# A nanobody against a Pseudomonas Cro/CI family regulator

A glycine sits in a short loop between helices of the target, a Cro/CI family transcriptional regulator from Pseudomonas. Flanked by leucines and lacking a side chain, it leaves its backbone open to a binder. All structures and binding outcomes here are computer predictions, judged by how a model scores the interface rather than by experiment.

Target sequence: MSLGARLKSERLRLGLSQSAVGSIGGIEVNAQGRYESGIRVPRADYLAAVAKAGVDILFVITGERSQNGNADSAKAVEALDSATECLEKAKELIH

Starting nanobody: QVQLQESGGGLVQAGGSLRLSCAASGSISSIRSEGWYRQAPGKEREFVATILRRGNTAYADSVKGRFTISRDNAKNTVYLQMNSLKPEDTAVYYCAVAELSGGNEDELYFYWGQGTQVTVSS

Predicted structure:
Amino acid sequence: MSLGARLKSERLRLGLSQSAVGSIGGIEVNAQGRYESGIRVPRADYLAAVAKAGVDILFVITGERSQNGNADSAKAVEALDSATECLEKAKELIH
Amino acid sequence: QVQLQESGGGLVQAGGSLRLSCAASGSISSIRSEGWYRQAPGKEREFVATILRRGNTAYADSVKGRFTISRDNAKNTVYLQMNSLKPEDTAVYYCAVAELSGGNEDELYFYWGQGTQVTVSS
């Protein structure tokens, strides 16, 4: 997985449009698309800004998930979101 | 299928405040985020604020410190409190909800409200 692909994956995990994550990172939406396609490499100031919104920038940069408290919280949130989705689907099937 | 209805827009003087509401009806199998976008005449729709599934929030730089997004789960309603309004905040404000489309994790599907006009006079 490329850096751009990992950035896109994090944006989708958080439910953010390219416009939203670009705005959070202080860049235009076209620049966000260039980051995700790999045409341009994200700047450090951009990465710092989107990290505050919950993007795991260690994963984006290296492919390895963060092991600090923020990364642990993000993994826990992912697990809870997945479990919640399964429960909601099961409730719909039961009616 | 979800339907979104914005309310709370109007005409306000610069420095004033408005509170937008977005009431959701229906159900979505997988909500990832809820948020607000705005579109001024002749401009593209731009991000304003979002509240993520776990309650953390993010804002566009132009509104940080002035706007606050919040959610009332009991009413299935998302709010945007807008303080210290400026003429450049004049726009149609749209509520948006994002979900994963059809089990494909490579795409998001957005539900949009009809929009509510906010006009800030100098």

Numbering is sequential along each chain, with no antibody scheme. Initially, binder Arg32, Ser33 and Leu108 surround that glycine, Gly15, with Ser33 hydrogen-bonding to its backbone. Binder Leu52 covers target Leu14 and Leu16, while framework Phe47 lies against the following helix. Binder Arg53 and Arg54 form salt bridges with target Asp81.

## Variant 1

R32L, R54S and T57P give a large predicted loss against the starting design. Binder Arg54 had touched target Val77 and paired with Asp81, a salt bridge serine cannot make. That may contribute, but the variant has no reliable pose to inspect.

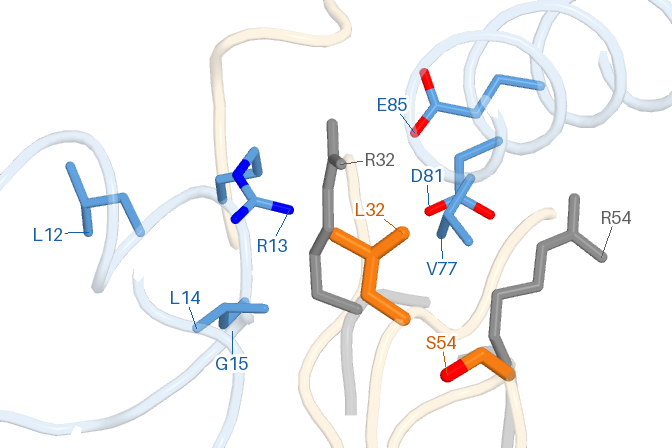
R32L and R54S overlaid on the earlier pose near target Gly15, Val77 and Asp81, with old side chains gray, new ones orange and target residues blue. Dashes in these pictures mark polar contacts in a single prediction; the text follows the consensus of the predictions, so the two can differ.

## Variant 2

R32L, A58L and Y109L are predicted to improve binding, and form the new running best. In CDR2, Ala58 reached only target Ile24, whereas leucine also meets Leu16 and Ala53, plausibly burying more nonpolar surface. Binder Leu32 keeps arginine's contact with target Gly15, and position 109 has no lasting contact either way.

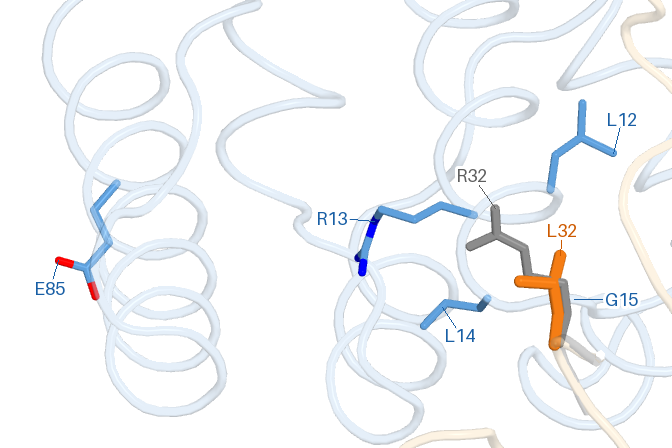
R32L beside target Leu14 and Gly15.

## Variant 3

With L52F and L108I, the modelled interaction gets much weaker. Both binder leucines had rested on target Leu16, with Leu108 also reaching Leu12 and Gly15. The variant cannot be placed confidently, although both replacements are hydrophobic, which suggests that shape matters here.

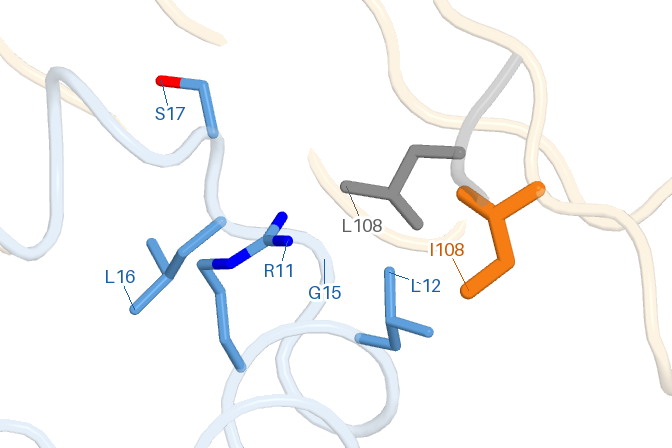
L108I overlaid on the earlier pose near target Leu12, Gly15 and Leu16.

## Variant 4

L32N, S33G and L100F are far inferior by the score, leaving the pose uncertain. Glycine removes the hydroxyl that binder Ser33 offers to the target's Gly15 backbone, a likely cost. Asparagine also makes binder position 32 polar, while phenylalanine enlarges a residue that only grazed target Leu12.

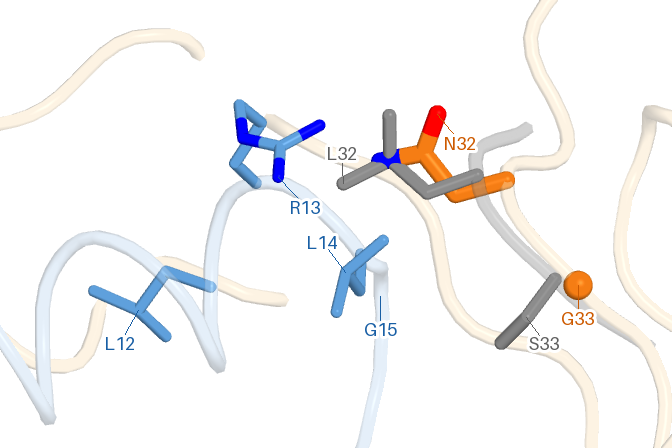
L32N and S33G near target Leu14 and Gly15.

## Variant 5

E34T, N56L, T57P and E105P bring a predicted gain, and all are carried forward. Binder Leu56 sits against target Ala53, which asparagine only brushed, a sensible match for a methyl group. Binder Pro105 lightly meets target Leu12, while Thr34 and Pro57 make no stable contact. The prolines might also stiffen their loops.

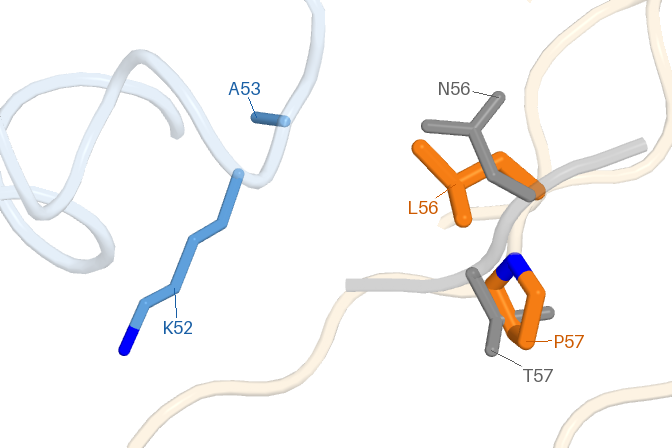
N56L and T57P near target Lys52 and Ala53, with the old binder overlaid on the new pose.

## Variant 6

L32I, S33T, P105G and L108V are expected to reduce affinity. Binder Ile32 and Thr33 preserve the contacts with target Gly15, but the shorter Val108 gives up Gly15 and Leu16, retaining Leu12. Binder Leu100 leaves target Leu12, and Asp106 loses its backbone hydrogen bond to target Lys8. This loosening of CDR3 apparently outweighs new contacts, including a backbone hydrogen bond between binder Phe47 and target Ser19.

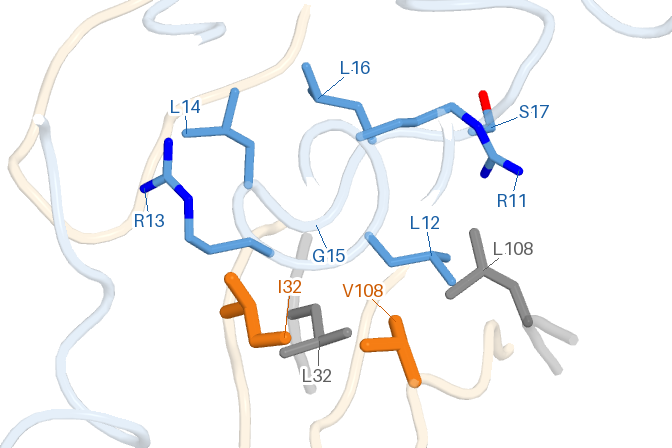
L32I and L108V around target Leu12, Gly15 and Leu16.

## Variant 7

S33H and L56I are predicted to impair binding severely, and no dependable pose emerges. Histidine may be too bulky to reproduce serine's hydrogen bond to target Gly15. Isoleucine, branching nearer the backbone, could also fit target Ala53 less well.

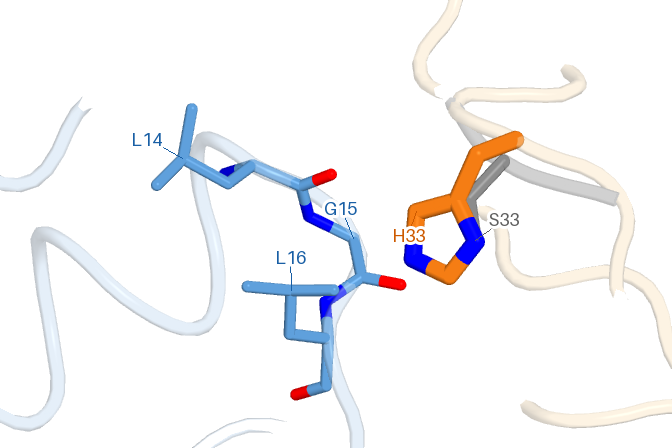
S33H overlaid on the earlier pose beside target Gly15.

## Variant 8

R54A and F110H leave predicted binding about the same, and neither is kept. In the running best, binder Arg54 already lacks a persistent contact, so alanine seemingly has little to lose. Binder His110 only skims target Ser17, where phenylalanine lay closely, and binder Ala98 slips off target Gly15.

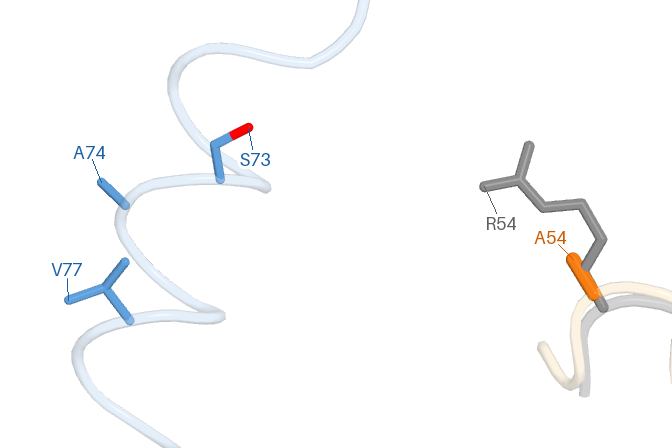
R54A near target Ser73, Ala74 and Val77.

## Variant 9

A large predicted loss follows L32I, D106K, E107L and L108M. These remove acidic side chains from CDR3 and replace both the residue bonded to target Lys8 and the leucine spanning target Leu12, Gly15 and Leu16. A lysine near Lys8 could be repelled, though the new geometry is unresolved.

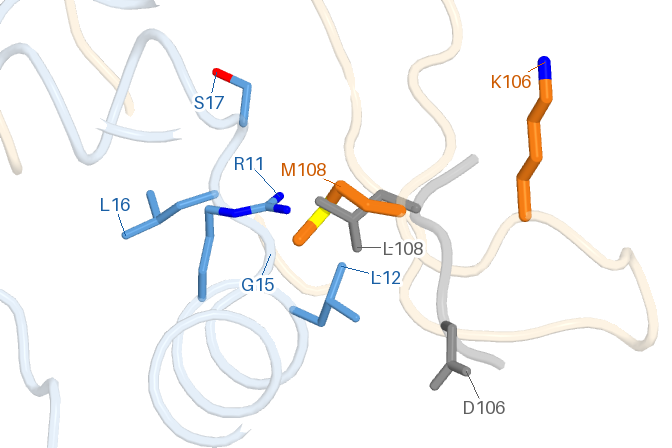
L108M and D106K overlaid on the earlier pose near target Arg11, Leu12 and Leu16.

## Variant 10

R54S and S101N are superior by the score and join the running best. Neither binder position holds a steady contact with the target before or after, so the contacts do not explain the gain.

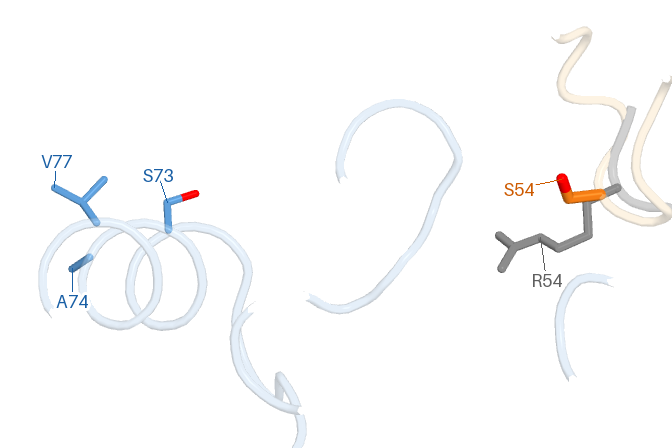
R54S near target Ser73, Ala74 and Val77.

## Variant 11

L52F and F110Y greatly weaken the modelled interaction, with no trustworthy placement. Binder Leu52 had covered target Leu14 and Leu16. Phe52 also appears in variant 3, hinting that a ring fits poorly there, although tyrosine's added hydroxyl near target Ser17 may share responsibility.

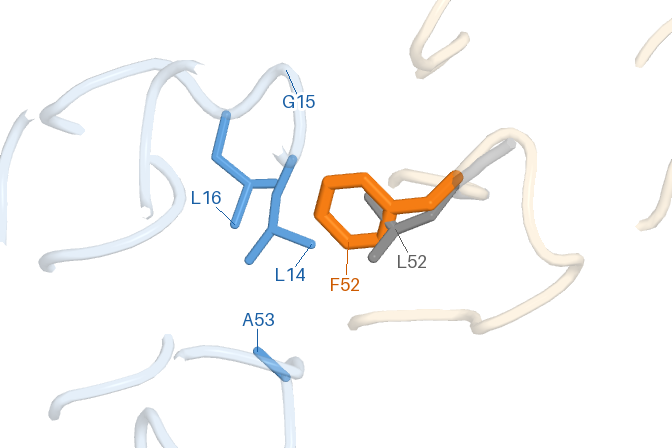
L52F overlaid on the earlier pose beside target Leu14 and Leu16.

## Variant 12

L32Y, S33G, L52S and L56N are expected to reduce affinity sharply. The binder loses its hydroxyl for target Gly15 and trades the leucines facing target Leu14, Leu16 and Ala53 for polar residues. Hydrogen bonding and nonpolar burial probably both suffer, but the pose is too uncertain to tell.

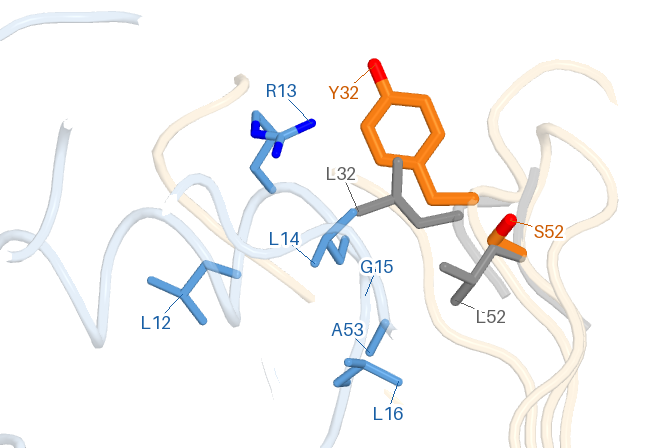
L32Y and L52S overlaid on the earlier pose near target Leu14, Gly15 and Leu16.

## Variant 13

L32T, L58F and D106W produce a large predicted loss. Binder Phe58 keeps target Ile24 and Ala53 but exchanges Leu16 for Lys52. Binder Phe47 and Leu56 lose target Ile24 and Ala53 respectively, as though the ring crowds its neighbours. Binder Thr32 only brushes the glycine loop, and Trp106 spreads over target Met1, Ala5, Lys8 and Ser9 without rescuing the design.

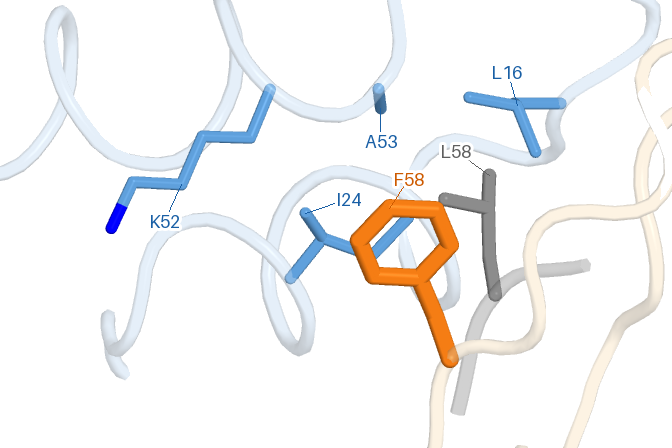
L58F among target Leu16, Ile24, Lys52 and Ala53.

## Variant 14

L32K, S54E, N101S and D106E are inferior by the score. Binder Lys32 still meets target Gly15, and positions 54 and 101 remain without steady contacts. Binder Glu106 keeps aspartate's charge but loses the backbone hydrogen bond to target Lys8, so charge alone may not suffice.

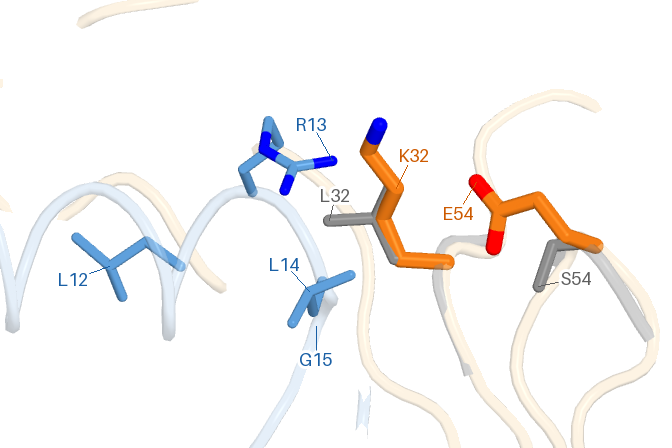
L32K and S54E, shown with target Leu12 through Gly15.

## Variant 15

L32V, T50S and L52R make the modelled interaction far weaker, and its geometry is unclear. Binder Thr50 had only grazed target Leu16. The likelier culprit is Arg52, which would put a charge against target Leu14 and Leu16.

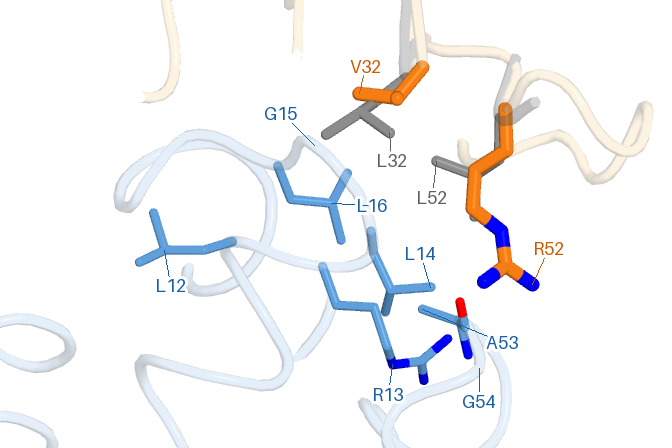
L52R and L32V overlaid on the earlier pose near target Leu14, Gly15 and Leu16.

## Variant 16

L58R and E107L are predicted to impair binding greatly, leaving no reliable pose. Binder Glu107 had only a glancing contact with target Leu12, whereas Leu58 nestled among target Leu16, Ile24 and Ala53. Burying arginine in that nonpolar patch is probably costly.

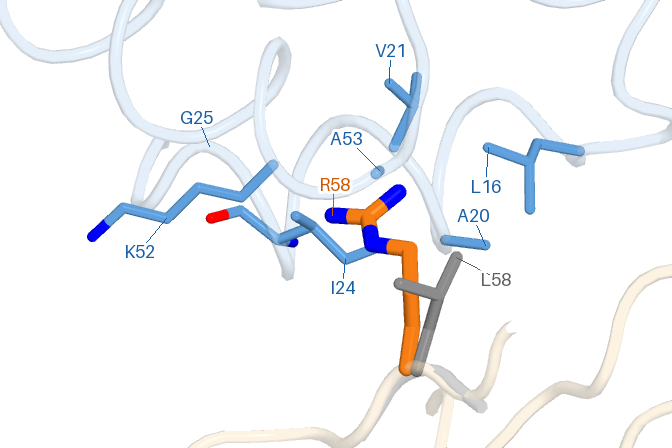
L58R overlaid on the earlier pose among target Leu16, Ile24 and Ala53.

## Variant 17

A98V, D106Q, L108F and F110S give a large predicted loss, with the binder's placement unsettled. Larger side chains at binder positions 98 and 108 may crowd target Gly15. The other edits could disturb the hydrogen bond to target Lys8 and the cover over Ser17.

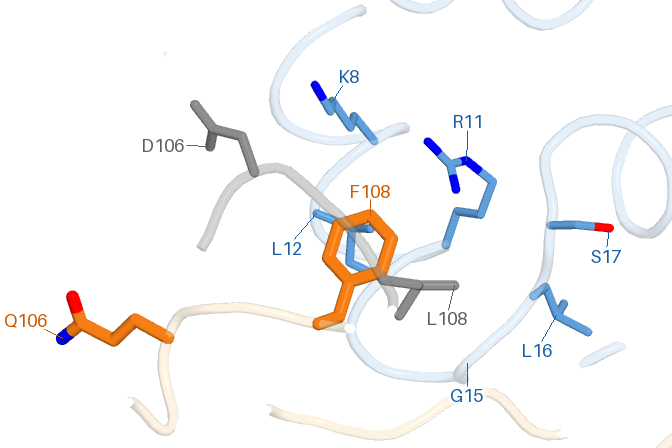
L108F and D106Q overlaid on the earlier pose near target Lys8, Leu12 and Gly15.

## What this target wants

The overall best is variant 10, far superior to the start by the score and with a confidently predicted interface. It carries R32L, E34T, R54S, N56L, T57P, A58L, S101N, E105P and Y109L.

Final nanobody: QVQLQESGGGLVQAGGSLRLSCAASGSISSILSTGWYRQAPGKEREFVATILRSGLPLYADSVKGRFTISRDNAKNTVYLQMNSLKPEDTAVYYCAVAELNGGNPDELLFYWGQGTQVTVSS

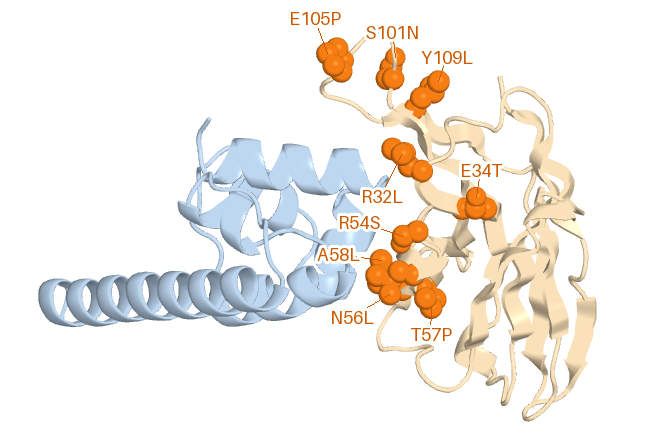
The whole final complex, with the target pale blue, the binder pale orange and side chains that differ from the start as orange spheres.

Every variant combines edits, so preferences at individual positions are inferences. Around target Gly15, the predictions favor a small hydrogen-bond donor, binder Ser33, with Leu32 and Ala98 alongside. In CDR3 they favor Leu108 across target Leu12, Gly15 and Leu16, supported by binder Leu100 on Leu12 and the backbone hydrogen bond between binder Asp106 and target Lys8.

For the nonpolar surface of target Leu14, Leu16, Ile24 and Ala53, the predictions favor leucines at binder positions 52, 56 and 58. Binder Phe47 covers target Ala20, Ser23 and Ile24, and binder Tyr37 hydrogen-bonds to target Ser17, though neither framework residue is ever varied. Binder Phe110 also meets Ser17, where histidine appears tolerable.

The predictions disfavor rings or charges at binder positions 52 and 58, serine at 52, and glycine or bulk at 33. Even hydrophobic substitutes for Leu108 appear only in predicted losses, suggesting that this site needs leucine's shape as well as its nonpolar character.